The binder covers a mixed patch of its target: the exposed side of a helix with charged and polar residues, neighbouring strands that offer both greasy and polar side chains, and a loop that ends in a prominent phenylalanine. The target is replication factor A protein 3 from Mucorales, the small subunit of a complex that binds single-stranded DNA. The binder is a nanobody, a single antibody domain that reaches its target mainly through three loops, CDR1, CDR2 and CDR3. Every structure and every effect described here was computed; none was measured in a laboratory.

Target sequence: MDKPTPRINSSLREKYIGQTVRVIGKLVSLSGDTAVLESTDNGQILVHVNGESRWGTDYIEVIGQVEPDFTLKEFKTTNLGNDFS

Starting nanobody sequence: QVQLQESGGGLVQAGGSLRLSCAASGSGVSIYIAGWYRQAPGKEREFVAAILELGQTNYADSVKGRFTISRDNAKNTVYLQMNSLKPEDTAVYYCAVYNLGNIVKKYWGQGTQVTVSS

This is the structural model for those sequences.
């Protein structure tokens, strides 16, 4: 039985190093294999994107692992639309 | 463009201390994430420590309690204080930085040698 994946914001990364987490954010930029999300606490998170993922809307949920350098290694994205609150 | 220059490496006896510095220069420098990595001969480059813009830190298990990463934003400089050094800490130490102006790009220094003798 798998535990639920915790939802975190940018400030909580320190507590979840090495763990798989959910982050919701606004897509700030996408360039090559890297994206930047603005998290709900207004902190930016650098995401190393999965080549299979589609980043098609302004608001994205990312499931990924918090890396030692505080970046997020993306496993899956869910497009949340262009008007999320 | 951001350029990184490490300094402070050298030869030190086991149990000793060194302080590494990484000075960032260039137009529009504003460090988002800074980190230290090291590479011993014949091994892969490995994570040592990282610090976020607001001061949160993370350390590799092998250095926790001995090494301290810090930053001085006014000087665009990142530090690694290395205490209680062991021969296994012998490596080239690299600074790496994500700059806020373009945080999708990681910049690397040229490295500084640290040699810990028994």
């Amino acid at each position: 039985m798998d535990k639920p994946t915790p939802r975190i914001n940018s400030s909580l990364r320190e507590k979840y190093i090495g763990q798989t987490v959910r982050v919701i954010g606004k897509l700030v930029s996408l360039s090559g294999d890297t994206a930047v999300l603005e998290s709900t606490d207004n902190g930016q998170i650098l995401v190393h994107v999965n080549g299979e993922s589609r980043w098609g809307t302004d608001y994205i949920e990312v499931i990924g692992q918090v890396e030692p350098d505080f970046t997020l290694k993306e496993f899956k994205t869910t497009n949340l639309g262009n008007d999320f609150s | 463009q951001v350029q990184l220059q490490e300094s402070g490496g050298g030869l030190v006896q086991a149990g000793g201390s060194l302080r590494l510095s990484c000075a960032a220069s260039g137009s529009g420098v504003s460090i988002y994430i800074a980190g230290w990595y090291r590479q011993a001969p014949g091994k892969e480059r490995e994570f040592v420590a990282a610090i976020l813009e607001l001061g949160q830190t993370n350390y590799a298990d092998s250095v926790k309690g001995r090494f301290t990463i810090s930053r001085d934003n006014a000087k665009n400089t990142v530090y690694l204080q290395m205490n209680s050094l062991k021969p296994e800490d012998t490596a080239v130490y690299y600074c790496a930085v994500y700059n806020l102006g373009n945080i999708v790009k990681k910049y690397w220094g040229q490295g500084t040698q640290v040699t810990v003798s028994s």

Residues are numbered sequentially along each chain. In the starting model, CDR2 did much of its work around the target's Phe70, where Ala50, Leu52, Gln56 and Asn58 of the binder all made contact. The Asn58 side chain also hydrogen-bonded to the backbone of the target's Pro68, and the framework residue Phe47 lay against that same proline. From CDR1, Tyr32 hydrogen-bonded to the target's Arg13 and to the backbone of its Gln44. In CDR3, Tyr98 touched Leu46 and Thr71, Ile103 touched Val36 and Gln44, Val104 touched Thr34, and Lys106 formed a salt bridge with Asp69. This design was the first reference. Each round changed three residues of the reference of the moment.

**Round 1: Y32W, E53D, V104A**

Y32W enlarged an aromatic residue in CDR1, E53D shortened an acid in CDR2, and V104A trimmed CDR3. Predicted affinity rose, and the triple mutant became the reference. Trp32 gave up the tyrosine's hydrogen bonds to Arg13 and the Gln44 backbone but spread over the target's Val36, Gln44, Ile45 and Leu46. Position 53 had no steady partner before or after, and Ala104 kept only marginal contact with Ser31 and Thr34. The broader aromatic surface may have helped, though the three mutations cannot be separated.

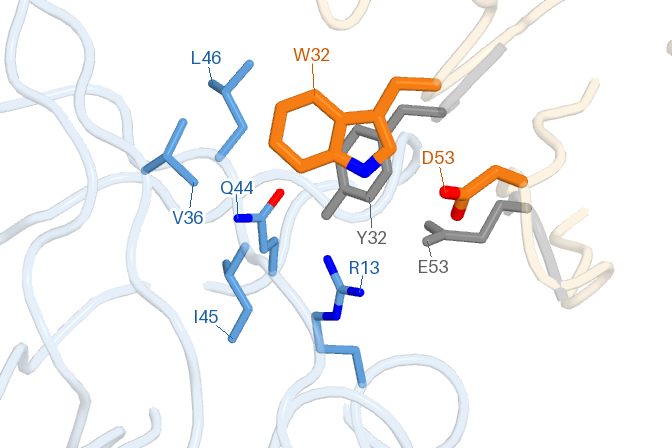
Y32W and E53D, with the old side chains in gray, the new ones in orange and the target's Arg13, Val36, Gln44, Ile45 and Leu46 in blue. These views use one predicted model apiece and draw its polar contacts as dashes; only those that persist from model to model count as bonds in the text.

**Round 2: Y98M, L100Y, I103V**

All three mutations fell in CDR3: Y98M, L100Y and I103V. Predicted binding was far weaker, so the round 1 design remained the reference. There, Tyr98 had touched the target's Leu46 and hydrogen-bonded to His48; Met98 rested against Leu46 and Thr71 without that bond. Residue 100 grazed Gln44 in either form. Val103 left Val36 for Ser31, while the unchanged Ala104 gained contact with Leu46. Methionine has no hydroxyl, which probably explains the missing hydrogen bond and perhaps part of the loss.

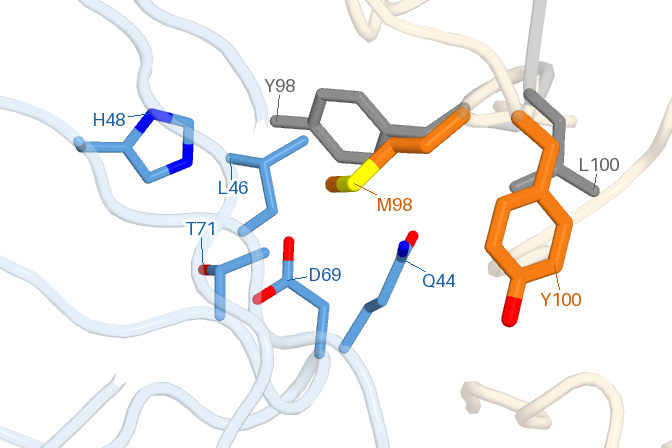
Y98M and L100Y beside the target's Gln44, Leu46, His48, Asp69 and Thr71.

**Round 3: Y98F, L100F, K106R**

Y98F removed only a hydroxyl, L100F exchanged one greasy side chain for an aromatic one, and K106R kept a positive charge. Predicted affinity fell, and the reference stood. Phe98 still lay against the target's Leu46 and His48, but the hydrogen bond to His48 was gone. Phe100 brushed Gln44 much as leucine had, and Arg106 preserved the salt bridge with Asp69. The lost hydroxyl at 98 is the likeliest reason, since it removed the only contact seen to disappear.

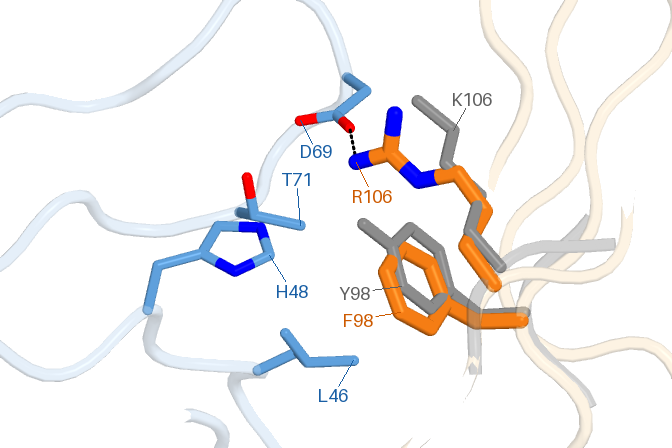
Y98F and K106R near the target's Leu46, His48, Asp69 and Thr71.

**Round 4: L52V, N58I, K106H**

L52V and N58I altered CDR2, and K106H altered the end of CDR3. The predicted affinity dropped sharply; the reference was unchanged. Before, Leu52 rested on the target's Phe70, Asn58 touched Ile17 and Phe70 while bonding to the Pro68 backbone, and Lys106 paired with Asp69. The model could not place the mutant reliably, so its contacts cannot be read. Isoleucine's side chain cannot form a hydrogen bond, which may have made N58I costly.

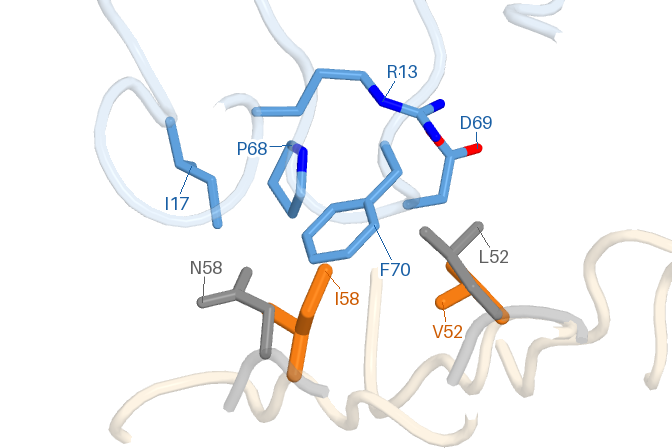
L52V and N58I against the target's Arg13, Ile17, Pro68, Asp69 and Phe70.

**Round 5: W32Y, N58V, I103F**

W32Y restored the original tyrosine in CDR1, N58V placed a greasy side chain in CDR2, and I103F put a ring in CDR3. Predicted binding was much weaker, and the reference held. The residues replaced had covered three areas: Trp32 the strand residues from Val36 to Leu46, Asn58 the Ile17, Pro68 and Phe70 region, and Ile103 the side chain of Val36. No trustworthy arrangement emerged for the mutant. Valine cannot replace asparagine's hydrogen bond to Pro68, a plausible but unisolated cause.

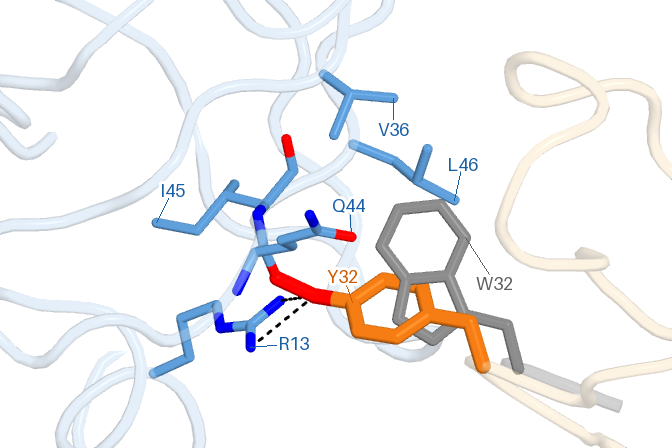
W32Y beside the target's Arg13, Val36, Gln44, Ile45 and Leu46.

**Round 6: L52F, N58H, A104P**

Two CDR2 side chains grew, through L52F and N58H, and A104P brought proline into CDR3. Predicted affinity was far lower, leaving the reference in place. Leu52 and Asn58 had both contacted the target's Phe70, with Asn58 also holding the Pro68 backbone; Ala104 had only skimmed Ser31 and Thr34. The new interface was too uncertain to describe. Crowding by the larger CDR2 side chains is one possible explanation.

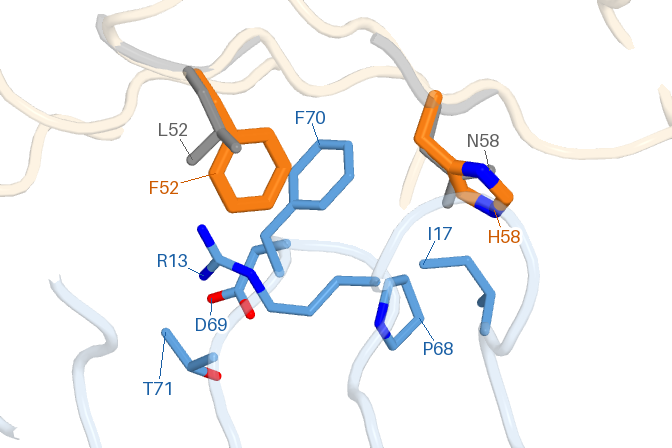
L52F and N58H, laid onto the earlier design's pose, near the target's Arg13, Ile17, Pro68, Asp69, Phe70 and Thr71.

**Round 7: W32T, I33H, A104N**

W32T and I33H changed neighbours in CDR1, while A104N added a polar group to CDR3. The result was a large fall in predicted affinity, and the reference stayed. Thr32 lost all steady contact with the strand surface that Trp32 had covered. There were gains: His33 hydrogen-bonded to the target's Arg13 and touched Leu46 and Phe70, Asn104 bonded to Ser31, and Tyr98 met His48. They did not compensate, perhaps because threonine is too small to replace an aromatic ring at 32.

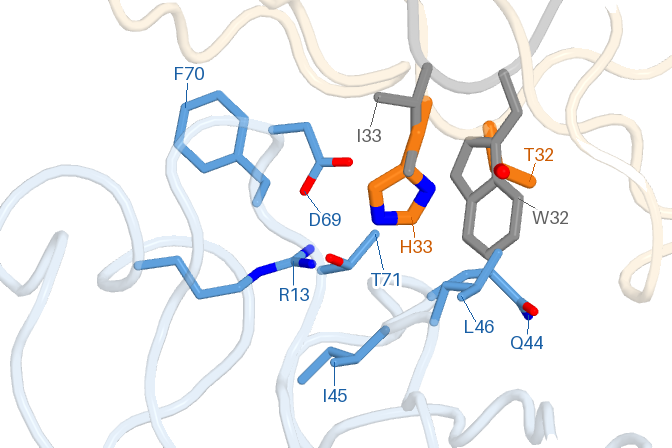
W32T and I33H among the target's Arg13, Gln44, Ile45, Leu46, Asp69, Phe70 and Thr71.

**Round 8: I33V, L52F, I103L**

This round exchanged greasy residues for greasy residues: I33V in CDR1, L52F in CDR2 and I103L in CDR3. Predicted binding weakened greatly, with no change of reference. Ile33 had made only glancing contact with the target's Leu46, Asp69 and Thr71, whereas Leu52 lay on Phe70 and Ile103 on Val36. The mutant's pose was unreliable. Phenylalanine's extra bulk at 52 may again have been a problem, but the contacts cannot confirm it.

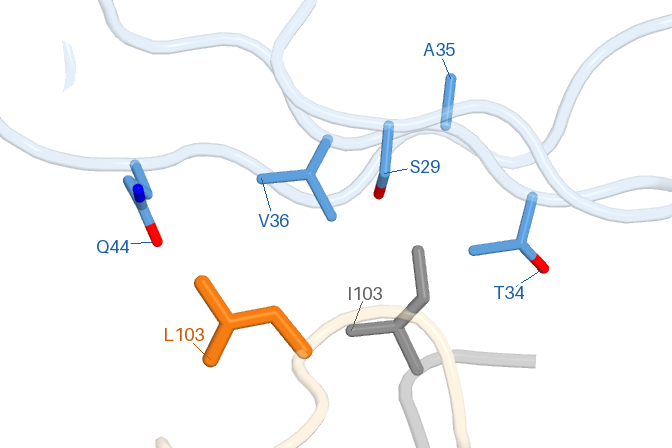
I103L near the target's Ser29, Thr34, Ala35, Val36 and Gln44.

**Round 9: L52V, I103Q, A104Y**

L52V shortened a CDR2 side chain, I103Q introduced a polar one in CDR3, and A104Y added a large ring beside it. Predicted affinity was lower, and the reference persisted. Val52 kept its place on the target's Phe70. Gln103 lost steady contact with Val36, while Tyr104 reached Ser29 and Val36. A polar amide is a poor match for a greasy valine, which may explain why 103 let go.

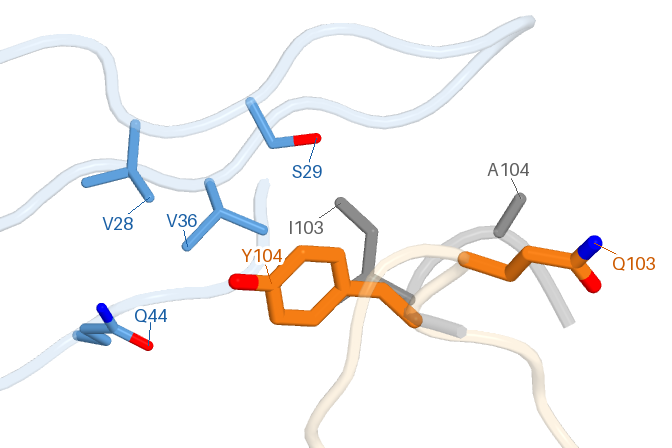
I103Q and A104Y, with the old binder laid onto the new pose, beside the target's Val28, Ser29, Val36 and Gln44.

**Round 10: A50L, N58G, Y98E**

A50L enlarged a small CDR2 residue, N58G removed a side chain, and Y98E replaced a CDR3 ring with an acid. Predicted affinity fell steeply; the reference survived. Ala50 had nestled against the target's Asp69 and Phe70, Asn58 had bridged Ile17, Pro68 and Phe70, and Tyr98 had engaged Leu46 and His48. What replaced these contacts could not be modelled with confidence. Glycine has no side chain with which to hold the Pro68 backbone, one likely contributor among three.

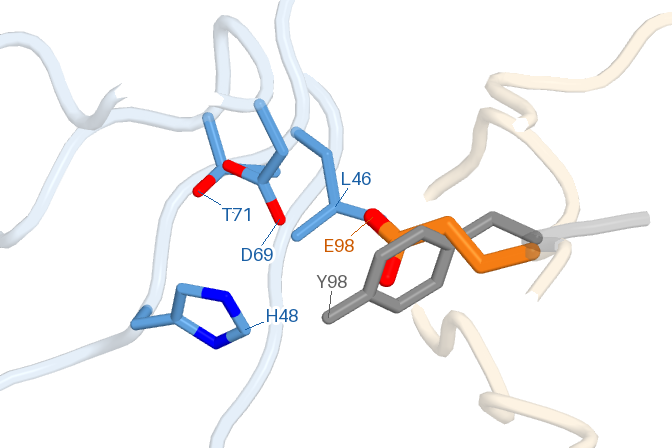
Y98E, laid onto the earlier design's pose, near the target's Leu46, His48, Asp69 and Thr71.

**Round 11: W32Y, L52N, L100F**

W32Y brought tyrosine back to CDR1, L52N made a CDR2 residue polar, and L100F added a ring to CDR3. Predicted affinity rose, and this design became the new reference. Tyr32 gave up some of tryptophan's strand coverage but hydrogen-bonded to the target's Arg13 and to the backbone of Gln44 and Leu46. Asn52 still touched Phe70, and Phe100 only grazed Gln44. Among unchanged residues, Ile33 now met Phe70, Leu54 met Ser11, and Asp53, present since round 1, formed a salt bridge with Arg13. Tyrosine's hydroxyl probably helped by restoring polar contacts, although no mutation was tested alone.

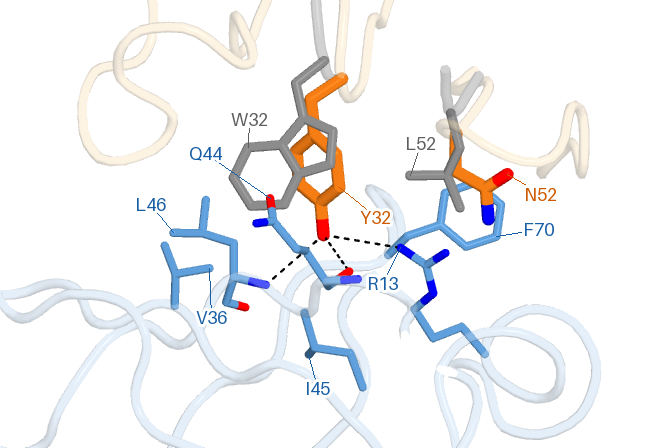
W32Y and L52N beside the target's Arg13, Val36, Gln44, Ile45, Leu46 and Phe70.

**Round 12: A50W, Q56W, T57K**

CDR2 received two tryptophans, A50W and Q56W, and a lysine, T57K. Predicted binding became far weaker, so the round 11 design stayed the reference. In it, Ala50 sat against the target's Asp69 and Phe70; Gln56 bonded to the Ser11 backbone and touched Glu14 and Phe70; and the backbone of Thr57 bonded to Glu14. None of this could be traced reliably in the mutant. Tryptophan is much larger than alanine, so A50W may have crowded a close contact.

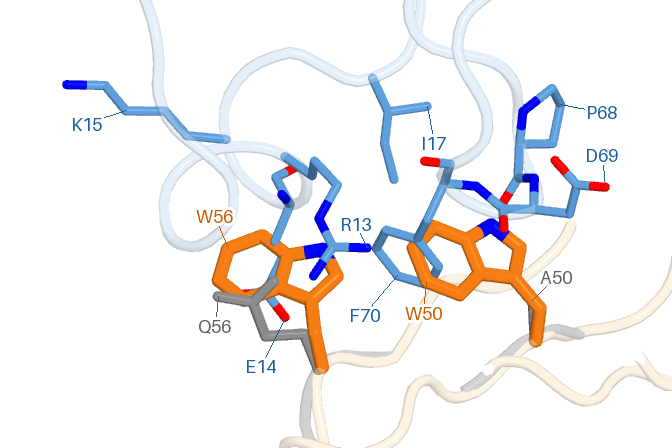
A50W and Q56W, laid onto the earlier design's pose, near the target's Arg13, Glu14, Lys15, Ile17, Pro68, Asp69 and Phe70.

**Round 13: N52F, Y98S, I103V**

N52F put a ring in CDR2, while Y98S and I103V reduced two CDR3 side chains. Predicted affinity was much lower, and the reference remained. Asn52 had touched the target's Phe70, Tyr98 had covered Leu46 and Thr71 while bonding to His48, and Ile103 had rested on Val36 and Leu46. The mutant gave no dependable pose. Serine is too small to cover the area of a tyrosine, which may account for part of the drop.

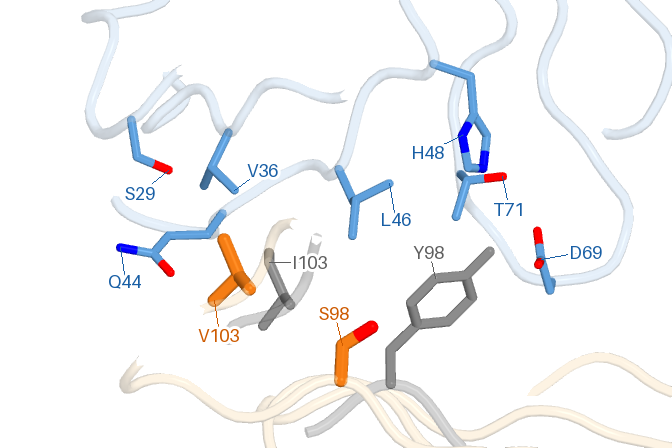
Y98S and I103V among the target's Ser29, Val36, Gln44, Leu46, His48, Asp69 and Thr71.

**Round 14: Y32F, N58D, I103T**

Y32F deleted a hydroxyl in CDR1, N58D exchanged an amide for an acid in CDR2, and I103T made a CDR3 residue more polar. Predicted affinity declined, and the reference was retained. Phe32 kept contact with the target's Gln44 but lost every hydrogen bond Tyr32 had made. Asp58 stayed against Ile17 and Phe70 without the bond to Pro68, and Thr103 shifted from Val36 and Leu46 to Ser31. A backbone bond from Asn102 to Ser29 and contact between Ala104 and Leu46 were new. Phenylalanine's missing hydroxyl offers a simple reason for part of the decline.

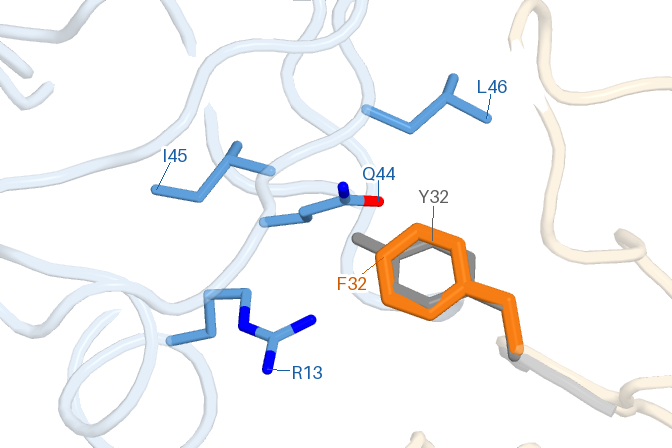
Y32F near the target's Arg13, Gln44, Ile45 and Leu46.

**Round 15: D53K, N58S, I103Y**

D53K reversed a charge in CDR2, N58S shortened a polar side chain there, and I103Y enlarged a CDR3 residue. Predicted affinity fell by a wide margin; the reference did not change. Lys53 lost the salt bridge to the target's Arg13, and Tyr32 lost its bonds to Arg13 and the Leu46 backbone. Ser58 kept the Pro68 bond and Phe70 but not Ile17. Tyr103 held Val36 and Leu46 and even gained a hydrogen bond to Gln44. Lysine and arginine are both positive, so repulsion at 53 is a reasonable suspect.

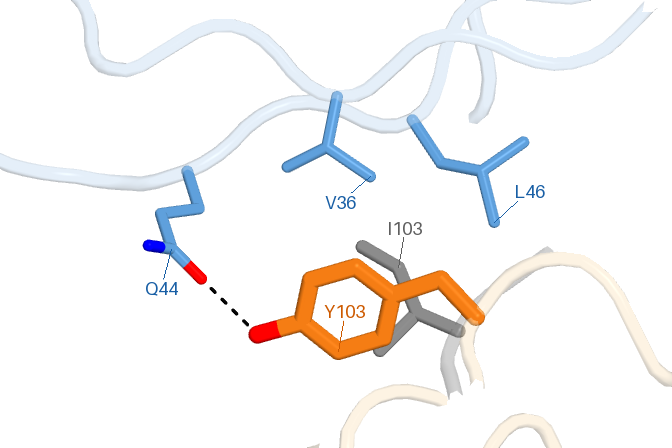
I103Y beside the target's Val36, Gln44 and Leu46.

**Round 16: A50I, Y98T, I103M**

A50I enlarged a CDR2 residue, Y98T removed a CDR3 ring, and I103M substituted a longer greasy chain. Predicted binding was weaker, and the reference carried on. Ile50 kept the target's Asp69 and Phe70, and Met103 kept Val36 and Leu46 while adding Gln44. Thr98, however, had no steady contact, and Phe47 came away from Pro68. Threonine probably lacks the size to fill tyrosine's place at 98.

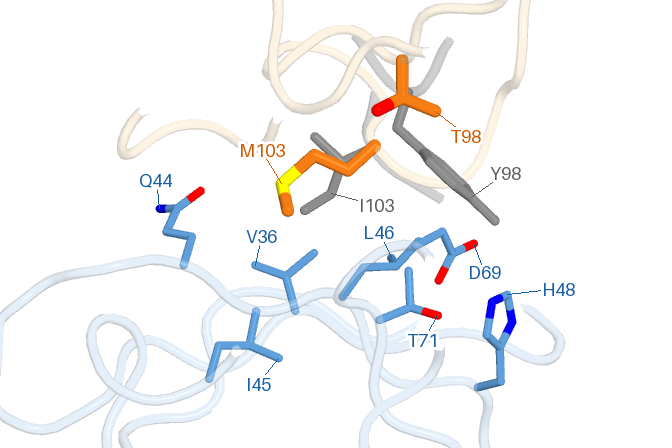
Y98T and I103M near the target's Val36, Gln44, Ile45, Leu46, His48, Asp69 and Thr71.

**Round 17: Y32W, I51R, T57H**

Y32W returned tryptophan to CDR1, I51R placed a charge in CDR2, and T57H changed a residue bonded through its backbone. Predicted affinity was lower, with the reference kept. Trp32 again spread over the target's Val36, Gln44, Ile45 and Leu46, without tyrosine's hydrogen bonds. Arg51 brushed Phe70 as isoleucine had, and His57 kept the backbone bond to Glu14. Tyr98 gained contact with His48, but Ile33 lost Phe70. The lost polar contacts at 32 may have outweighed the added aromatic surface.

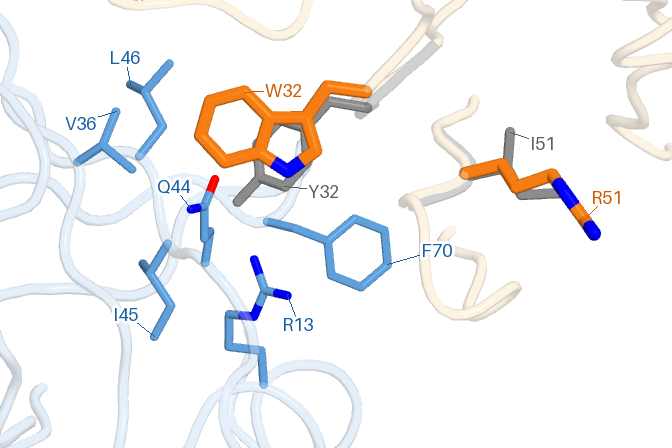
Y32W and I51R among the target's Arg13, Val36, Gln44, Ile45, Leu46 and Phe70.

**Round 18: I33W, Q56L, F100S**

I33W enlarged a CDR1 residue, Q56L removed a polar group from CDR2, and F100S replaced a CDR3 ring with a small polar side chain. Predicted affinity dropped heavily, and the reference was kept. Ile33 had touched the target's Asp69 and Phe70, Gln56 had bonded to the Ser11 backbone and contacted Glu14 and Phe70, and Phe100 had merely grazed Gln44. The mutant's contacts could not be resolved. Leucine cannot make glutamine's hydrogen bond, a possible part of the loss.

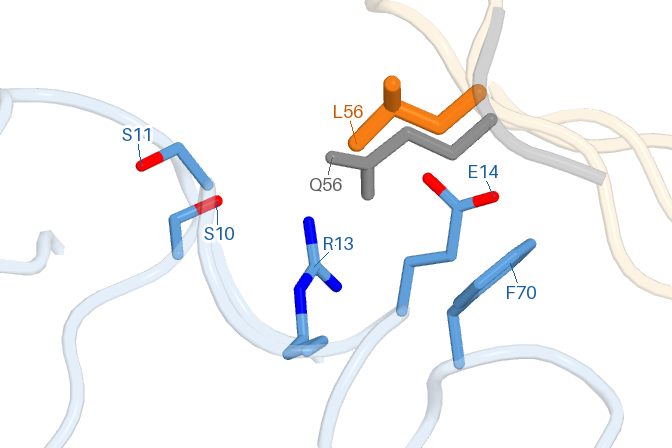
Q56L near the target's Ser10, Ser11, Arg13, Glu14 and Phe70.

**What this target wants from a binder**

The best design overall was the one from round 11, with a predicted affinity far higher than the start. It differs from the starting nanobody by L52N, E53D, L100F and V104A; position 32 ended as the original tyrosine.

Final nanobody sequence: QVQLQESGGGLVQAGGSLRLSCAASGSGVSIYIAGWYRQAPGKEREFVAAINDLGQTNYADSVKGRFTISRDNAKNTVYLQMNSLKPEDTAVYYCAVYNFGNIAKKYWGQGTQVTVSS

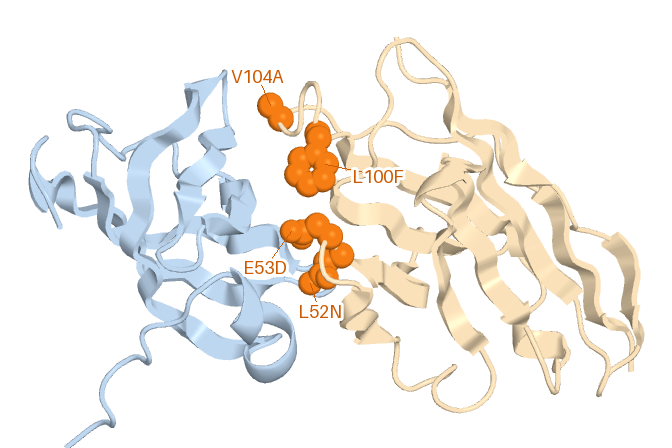
The whole final complex, with the target in pale blue, the binder in pale orange and the side chains that differ from the start as orange spheres.

The predictions favor a binder that surrounds Phe70 with close-fitting CDR2 residues, meets Arg13 with an acid and a hydroxyl, and covers Leu46 and Val36 from CDR3. At position 32, tyrosine offers both a ring and hydrogen bonds. Tryptophan appeared in one improved design, but the best one has tyrosine, and threonine and phenylalanine appeared only in weaker combinations. At 53, aspartate suits the positive Arg13, whereas lysine lost that pairing.

Asparagine is the favored choice at 58, where it reaches Pro68 and Phe70 together; all six replacements belonged to weaker designs, even serine, which kept the hydrogen bond. Tyrosine at 98 is similarly favored, because none of its five substitutes retained a visible bond to His48. At 103, a greasy side chain such as isoleucine suits Val36 and Leu46, yet good contacts there did not rescue the tyrosine or methionine variants. A positive charge at 106 suits Asp69, and arginine kept that salt bridge as lysine did.

In CDR2, small alanine at 50 and polar glutamine at 56 are the safer choices, and phenylalanine at 52 is best avoided: it appeared in three designs, all predicted to be much weaker. Position 57 bonds through its backbone, so its side chain may matter less. These remain cautious lessons, because every round combined three mutations and no single effect was isolated.